The target is the chemotaxis protein CheY, or a CheY-like receiver (REC) domain, from Pseudomonadota.

Target sequence: MASPAKALNGLRILVVEDNFLAAEVIRVVLEDNGYTVVGPVGRVDDGVRLAEAEALDGAVLDVNLNGDRCFPIAETLRGRGVPFMFLTGYDSSSIPAELRDTQRLGKPILEQQLIDAIGDLLAG

Starting minibinder: MSPRERALLERVERQMARKEAELEELARRPRSEETEARRLVLKAILYNLKEAQHWLKEGPFGPEHERYLRAILDEVQ

Co-folded model of the target and the binder:
């Protein structure tokens, strides 16, 4: 707990993404912009574990995690009041109705789009 | 440095040179959404390769480091 947990001072963002390079892109972008990354992890069960255990200010969740869906992670975060957004490929029709209002960011990930989306997410 | 680590260092340095050259070529093209997305991927790859180079040359280089490095090298070859 050496640094403040506020947006300007290393706020903690969980990253769940099974594609290694995509996860690394997200991590580098977030760290370059002053965020602390929790993870990245690529599996639903690892994501749930971190979502339950870590102090988090937000999360970035890929909807598809190697054939699984991220929704158990999203439900855990919602229960803790942690805001989150989805990364989506082409089709997001599988998102449950109760999560349809969740902020989404399409791939490929562009630095400014990710940073703007995180800022909007955390402004709430 | 073990022979395995030396072989990994050679792969790292070869890939760094290739990605630096690609980044340089990309800089000669007009900016677009495609070129910006690719530039970000190359920067992330180079960041990890430079960290791996440091770990291999200076230590520590352990099983976790090697697992991440091999994942990077598999993705970029």
């Amino acid at each position: 707990m050496a640094s403040p947990a506020k947006a300007l001072n290393g706020l903690r963002i969980l990253v769940v993404e099974d594609n290694f390079l995509a996860a690394e892109v997200i991590r580098v972008v977030l760290e370059d912009n002053g965020y602390t990354v929790v993870g990245p992890v690529g599996r639903v069960d690892d994501g749930v574990r971190l979502a339950e255990a870590e102090a988090l200010d937000g999360a970035v969740l890929d909807v598809n995690l190697n054939g699984d869906r991220c929704f158990p992670i999203a439900e855990t975060l919602r229960g803790r009041g942690v805001p989150f957004m989805f990364l989506t490929g082409y089709d997001s029709s599988s998102i449950p109705a109760e999560l349809r209002d969740t902020q989404r960011l399409g791939k490929p990930i562009l630095e400014q789009q990710l940073i703007d989306a995180i800022g909007d997410l955390l402004a709430g | 440095m073990s022979p395995r680590e030396r072989a990994l260092l050679e792969r790292v340095e070869r890939q760094m040179a290739r990605k630096e050259a690609e980044l340089e070529e990309l800089a000669r093209r007009p900016r677009s959404e495609e070129t910006e997305a690719r530039r970000l991927v190359l920067k992330a790859i180079l960041y990890n390769l430079k960290e791996a180079q440091h770990w291999l040359k200076e230590g520590p280089f352990g099983p976790e480091h090697e697992r991440y490095l091999r994942a990077i090298l598999d993705e970029v070859q």

Every structure and binding outcome here comes from computation, and none has been measured.

## Binder position 47

Swapping Tyr47 to Arg, in the binder's second helix, likely makes a better binder than the starting design. The starting design has no reliable docked arrangement, while the mutant does: Arg47 lies against the target's Val28 and forms salt bridges with Glu31 and Asp32. Arginine seems well suited here, with a greasy stem for the valine and a positive tip for the acids. This mutant becomes the working design.

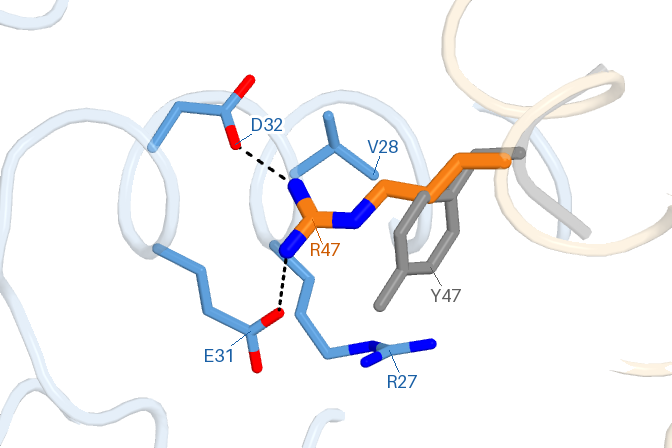
Tyr47 to Arg near the target's Arg27, Val28, Glu31 and Asp32, with the old side chain gray, the new one orange and target residues blue. Throughout, dashed lines are the polar contacts of just the one model drawn; some don't hold up in repeat predictions, and the text doesn't count them.

## Positions 43 and 71

Following Lys43 to Arg and Ala71 to Arg, the binder is predicted to hold the target more tightly. Lys43 already pairs with the target's Asp32, but arginine's broader charged head also reaches Glu111. In the third helix, Arg71 rests on the target's Phe20, as the alanine did. The added salt bridge is a plausible explanation, though the swaps aren't tested apart. Both carry forward.

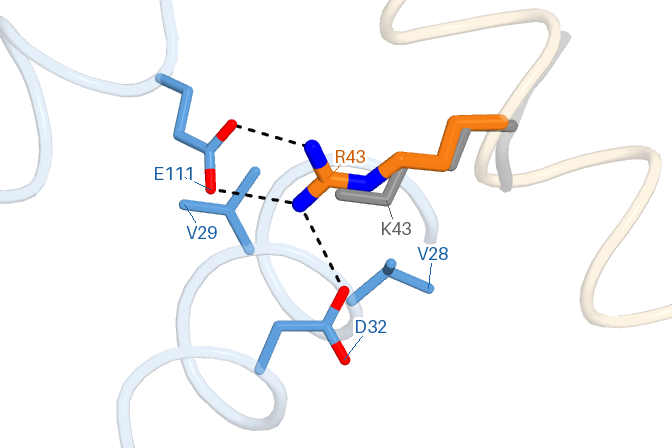
Lys43 to Arg, with the target's Val28, Val29, Asp32 and Glu111.

## Positions 36, 47 and 75

With Glu36 to Lys, Arg47 to His and Glu75 to Asp, the binder is expected to bind far less tightly, and it no longer docks convincingly. In the working design, Glu36 grazes the target's Leu110 and Glu75 leans on Phe20 and Leu21. Histidine is shorter than arginine and mostly uncharged, so it probably can't keep the salt bridge to the target's Asp32, but any of the swaps could contribute.

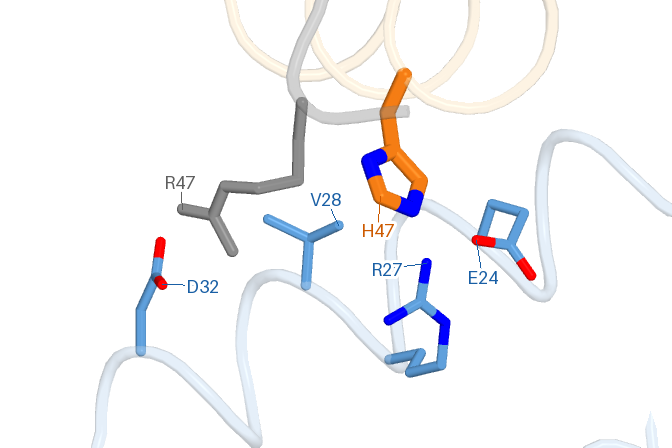
Arg47 to His, with the target's Glu24, Arg27, Val28 and Asp32.

## Positions 36, 43 and 45

The modelled outcome of Glu36 to Asp, Arg43 to Met and Ile45 to Asn is a large loss of engagement, with no dependable binding mode left. Methionine can't reproduce Arg43's pairing with the target's Asp32 and Glu111. Asparagine puts a polar group where Ile45 brushed the target's Leu21, and aspartate shortens a side chain that only just reached Leu110. The blame can't be divided among them.

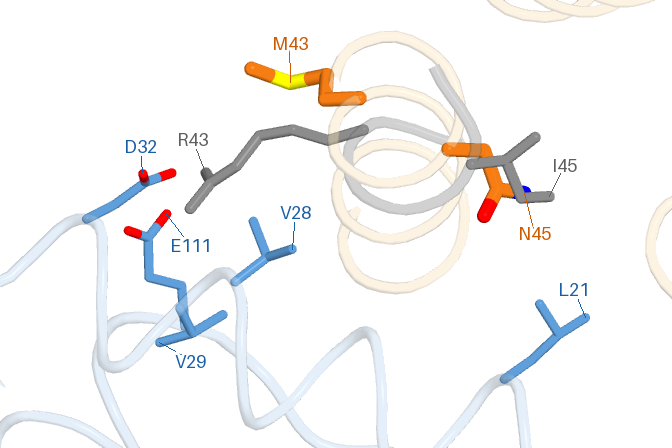
Arg43 to Met and Ile45 to Asn, laid onto the earlier design's pose, with the target's Leu21, Val28, Asp32 and Glu111.

## Positions 44, 47 and 75

Ala44 to Trp, Arg47 to Asn and Glu75 to Ile together point to a steep drop in predicted affinity. The mutant finds no clear seat on the target. Ala44 nestles against the target's Glu24, Val25 and Val28, where tryptophan may simply not fit. Asn47 gives up the charge that paired with Asp32, and Ile75 changes the side chain beside Phe20 and Leu21.

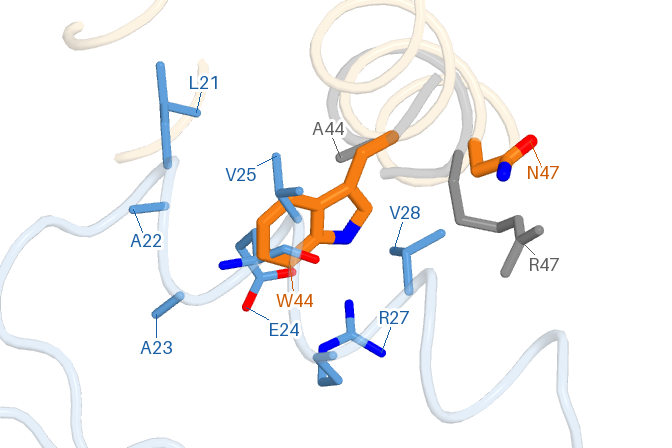
Ala44 to Trp and Arg47 to Asn, laid onto the earlier design's pose, with the target's Glu24, Val25, Arg27 and Val28.

## Positions 26, 48 and 51

Leu26 to Val, Asn48 to Ala and Glu51 to Lys make the binder stickier toward the target in the prediction. The contacts don't readily explain it. Position 26, in the first helix, has no lasting contact either way. Ala48 loses asparagine's hydrogen bond to the target's Glu24, and Lys51 puts a positive charge near the target's Arg27, which would normally repel. The one visible benefit is that the binder's Val41 now sits against Leu21. All three swaps join the working design.

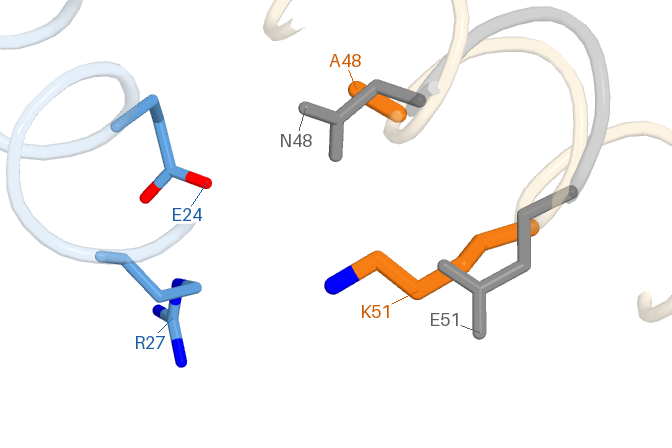
Asn48 to Ala and Glu51 to Lys, with the target's Glu24 and Arg27.

## Positions 72 and 75

Ile72 to Phe with Glu75 to Leu likely gives a much poorer binder than the working design. Before the swaps, Ile72 presses on the target's Phe20, and Glu75 skims Phe20 and Leu21. Afterward, the complex has no trustworthy arrangement. Both new side chains are hydrophobic, so a greasy surface apparently needs the right shape opposite it as well as the right chemistry.

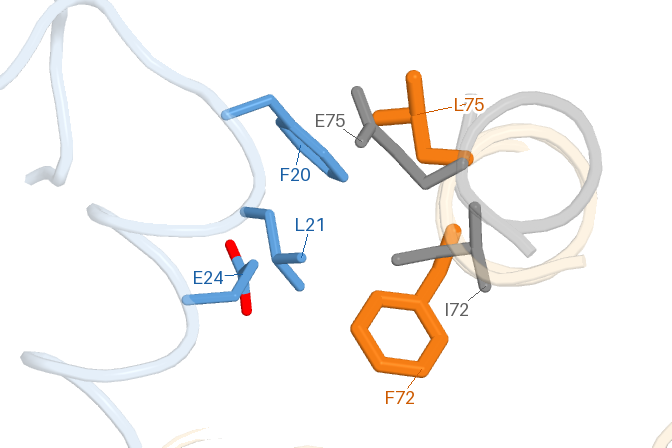
Ile72 to Phe and Glu75 to Leu, with the target's Phe20, Leu21 and Glu24.

## Positions 40 and 72

After Leu40 to Met and Ile72 to Gly, predicted binding is far weaker, and the docking becomes uncertain. Leu40 fits among the target's Val25, Val29, Leu110 and Glu111, where a helix meets a loop. Flexible methionine may fill that spot less snugly. Glycine, meanwhile, removes the side chain that met the target's Phe20 and tends to destabilize helices.

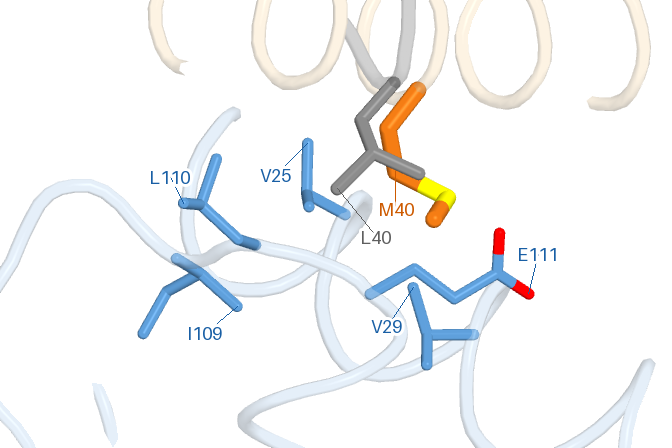
Leu40 to Met, laid onto the earlier design's pose, with the target's Val25, Val29, Leu110 and Glu111.

## Position 33

With Glu33 to Arg, the binder is expected to bind about as tightly as before. Either side chain lies along the target's Leu110, suggesting that the carbon stem matters more than the charge at its end. The binder's Val41 loses touch with Leu21 at no evident cost. The working design keeps Glu33.

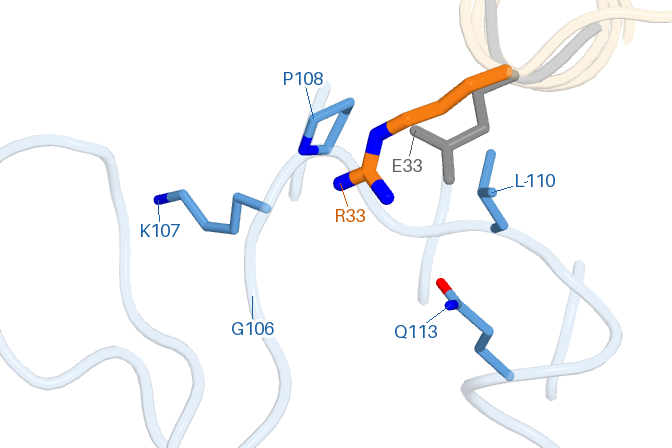
Glu33 to Arg, with the target's Lys107, Pro108, Leu110 and Gln113.

## Positions 40 and 47

For Leu40 to Trp and Arg47 to Tyr, the computed result is a large loss, and the binder has no settled position. Tryptophan is probably too bulky for leucine's niche beside the target's Val25 and Val29. However, restoring Tyr47 also removes the salt bridge to Asp32 and undoes the swap that first produced a credible complex, which could be enough by itself.

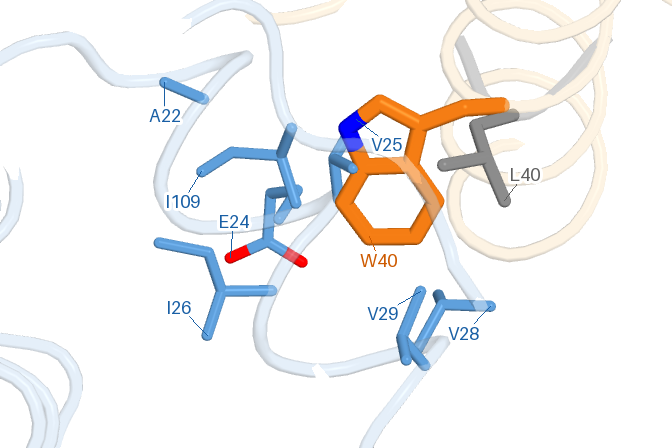
Leu40 to Trp, laid onto the earlier design's pose, with the target's Val25, Val28, Val29 and Ile109.

## Positions 68 and 72

Tyr68 to Gln and Ile72 to Tyr signal a sharp fall in predicted affinity. In the working design, both third-helix residues meet the target's Phe20, and Tyr68 also rests on Glu24 and hydrogen bonds to it. The mutant docks differently. Gln68 sits against Asn19 and Phe20 and hydrogen bonds along the stretch from Asp18 to Phe20, while Tyr72 moves onto Leu21, Ala22 and Val25. These new contacts apparently can't make up for the original fit.

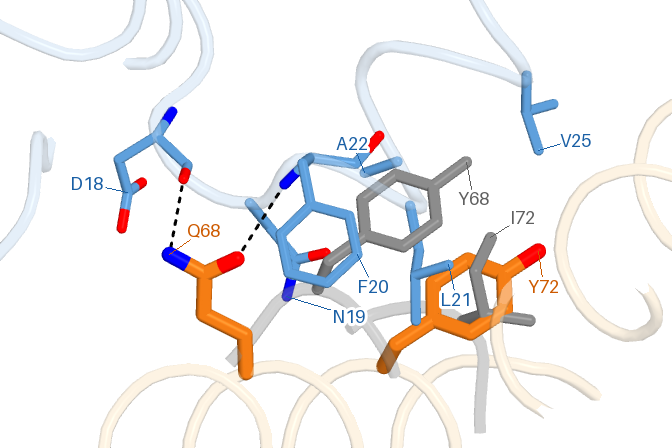
Tyr68 to Gln and Ile72 to Tyr, with the old binder laid onto the new pose beside the target's Asp18, Asn19, Phe20, Leu21, Ala22 and Val25.

## Positions 36 and 40

Glu36 to Gly and Leu40 to Gln leave the binder far less sticky in the model. Gly36 still grazes the target's Leu110. Gln40 stays against Leu110 and Glu111 and hydrogen bonds to the backbone of Ile109 and Glu111, but lets go of Val25 and Val29. The binder's Val41 and Arg43 also come away from Leu21 and Val28 respectively, although Glu75 settles onto Phe20. Trading hydrophobic burial for polar bonds looks costly, and glycine may loosen the helix too.

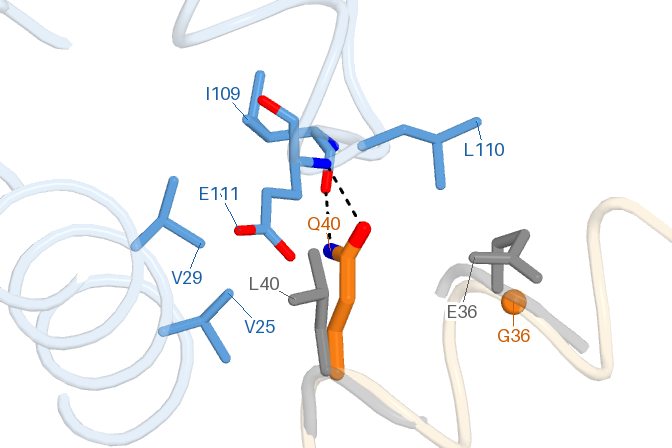
Leu40 to Gln and Glu36 to Gly, with the target's Val25, Val29, Ile109, Leu110 and Glu111.

## Positions 43 and 68

Arg43 to Lys plus Tyr68 to Ile likely yields a far poorer binder than the working design. Lysine keeps the contacts with the target's Val28 and Asp32 but misses Glu111. Ile68 makes no persistent contact where tyrosine covered Phe20 and Glu24, and the binder's Val41 slips off Leu21. Both helices give something up, so neither swap can take all the blame.

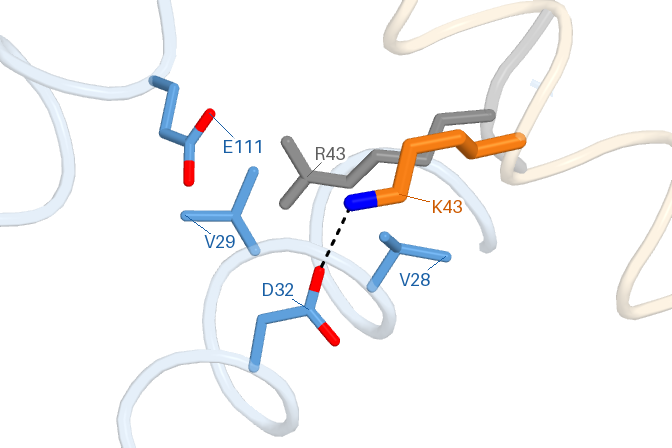
Arg43 to Lys, with the target's Val28, Val29, Asp32 and Glu111.

## Positions 43 and 75

Following Arg43 to Met and Glu75 to Lys, the binder should grip less tightly, according to the prediction. Met43 only brushes the target's Asp32, giving up the salt bridges and the contact with Val28. Lys75 lies more fully on Phe20 and Leu21 than glutamate did, while the binder's Val41 leaves Leu21. The missing charge at 43 is a likely cause.

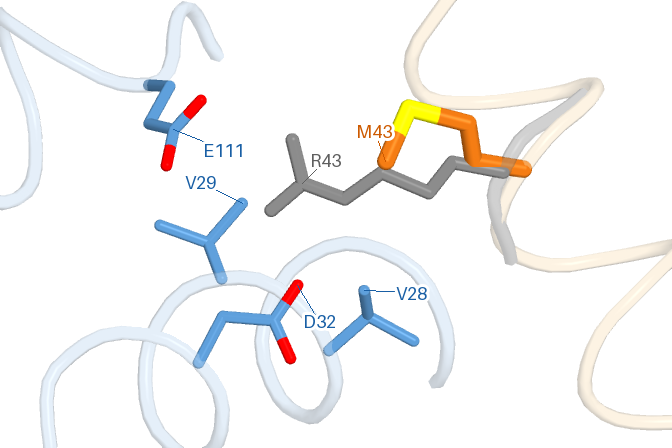
Arg43 to Met, with the target's Val28, Val29, Asp32 and Glu111.

## Positions 36, 41 and 72

With Glu36 to Val, Val41 to Phe and Ile72 to Phe, binding is expected to be much weaker. The binder shifts to a different placement. Phe41 goes to the target's Val25, Ile109, Leu110 and Glu111, whereas valine met Leu21. Phe72 abandons Phe20 for Leu21, Ala22 and Val25, and Val36 loses the light touch on Leu110. The rings may be too large for the original arrangement.

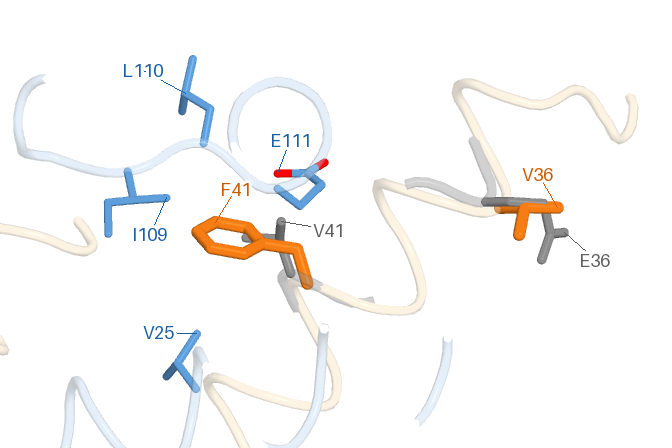
Val41 to Phe and Glu36 to Val, with the old binder laid onto the new pose beside the target's Val25, Ile109, Leu110 and Glu111.

## Positions 41 and 43

Val41 to Ala and Arg43 to Leu bring a loss in predicted engagement. Alanine only skims the target's Leu21 and Val25, where valine sat firmly on Leu21. Leu43 holds on to none of arginine's partners, Val28, Asp32 and Glu111. As with methionine, an uncharged side chain seems a poor match for this acidic patch.

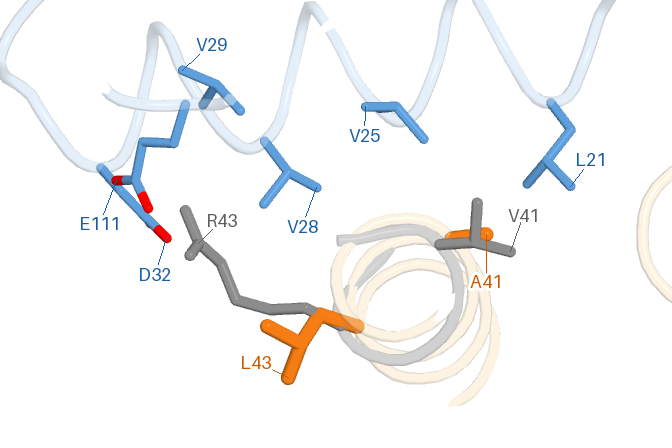
Arg43 to Leu and Val41 to Ala, with the target's Leu21, Val25, Val28, Asp32 and Glu111.

## Position 72

Ile72 to Phe on its own points to a large loss of predicted affinity. Isoleucine's contact with the target's Phe20 gives way to a complex with no reliable geometry. This swap could therefore account for the earlier losses in mutants that contained it. Since those with tyrosine or glycine here also fared badly, the site seems to want a compact, branched side chain.

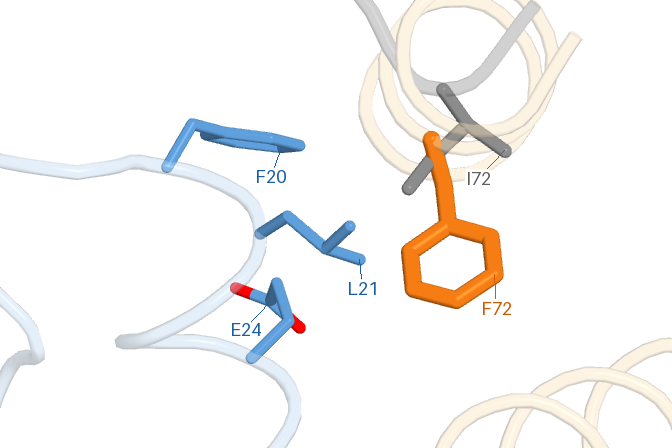
Ile72 to Phe, with the target's Phe20, Leu21 and Glu24.

## Position 75

Glu75 to Trp renders the modelled binder less sticky. Glutamate lightly touches the target's Phe20 and Leu21, while tryptophan settles on Leu21 alone. A big ring against a leucine sounds attractive, and the contacts don't make clear why it does worse. Glu75 stays.

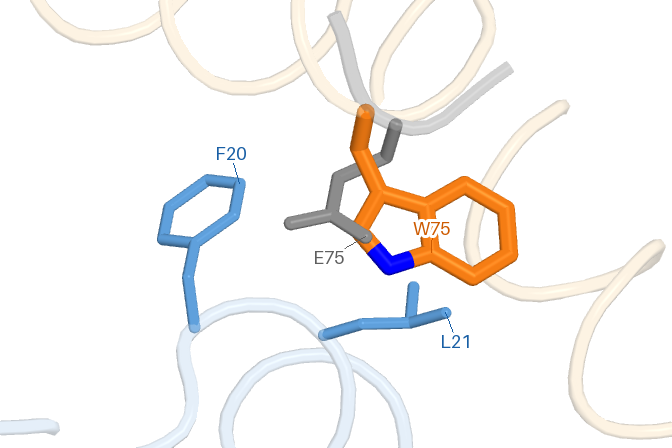
Glu75 to Trp, with the target's Phe20 and Leu21.

## Position 68

Tyr68 to Phe is likely on par with the working design. The ring still covers the target's Phe20 and Glu24, though the hydrogen bond to Glu24 goes with the hydroxyl, and the binder's Val41 again parts from Leu21. Set beside the glutamine and isoleucine mutants, this suggests that the ring is what counts. The working design keeps Tyr68.

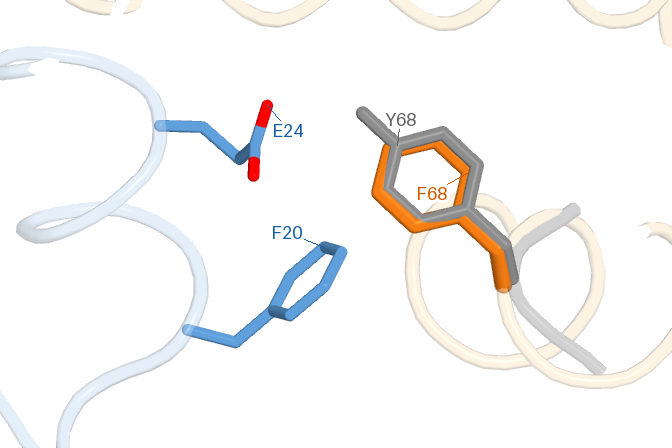
Tyr68 to Phe, with the target's Phe20 and Glu24.

## What this target wants

The best design overall carries Leu26 to Val, Lys43 to Arg, Tyr47 to Arg, Asn48 to Ala, Glu51 to Lys and Ala71 to Arg. It docks convincingly and is predicted to bind far better than the starting design.

Final sequence: MSPRERALLERVERQMARKEAELEEVARRPRSEETEARRLVLRAILRALKKAQHWLKEGPFGPEHERYLRRILDEVQ

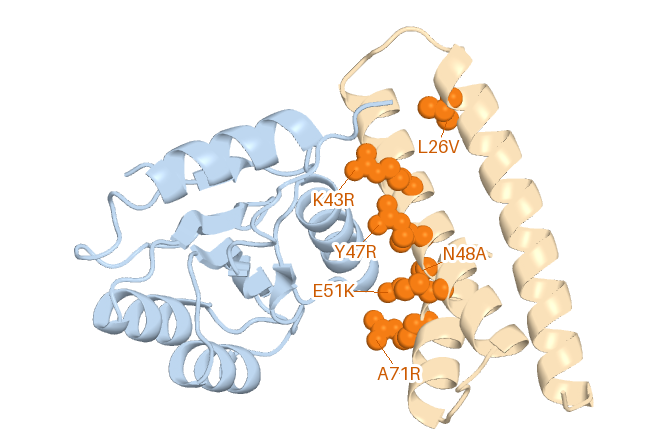
The whole final complex, with the target pale blue, the binder pale orange and side chains that differ from the start shown as orange spheres.

On the binder's second helix, the predictions favor arginine at 43 and 47. Both lie across the target's Val28 and pair with Asp32, and Arg43 also reaches Glu111. They favor leucine at 40, between Val25, Val29 and Leu110, and a small alanine at 44, although these positions were only changed alongside others. Val41 and Ile45 add hydrophobic contact with Leu21, but Val41's can lapse without a predicted penalty.

On the third helix, the predictions favor surrounding the target's Phe20 with an aromatic ring at 68 and isoleucine at 72, with Arg71 alongside. The hydroxyl at 68 appears optional, and position 33 accepts either glutamate or arginine.

The changes to avoid, by these predictions, are removing the positive charge at 43 or 47, putting a polar residue at 40, and adding large rings at 40, 41, 44, 72 or 75. The modelled interface does best with closely fitting hydrophobic side chains, flanked by arginines that reach the target's acids.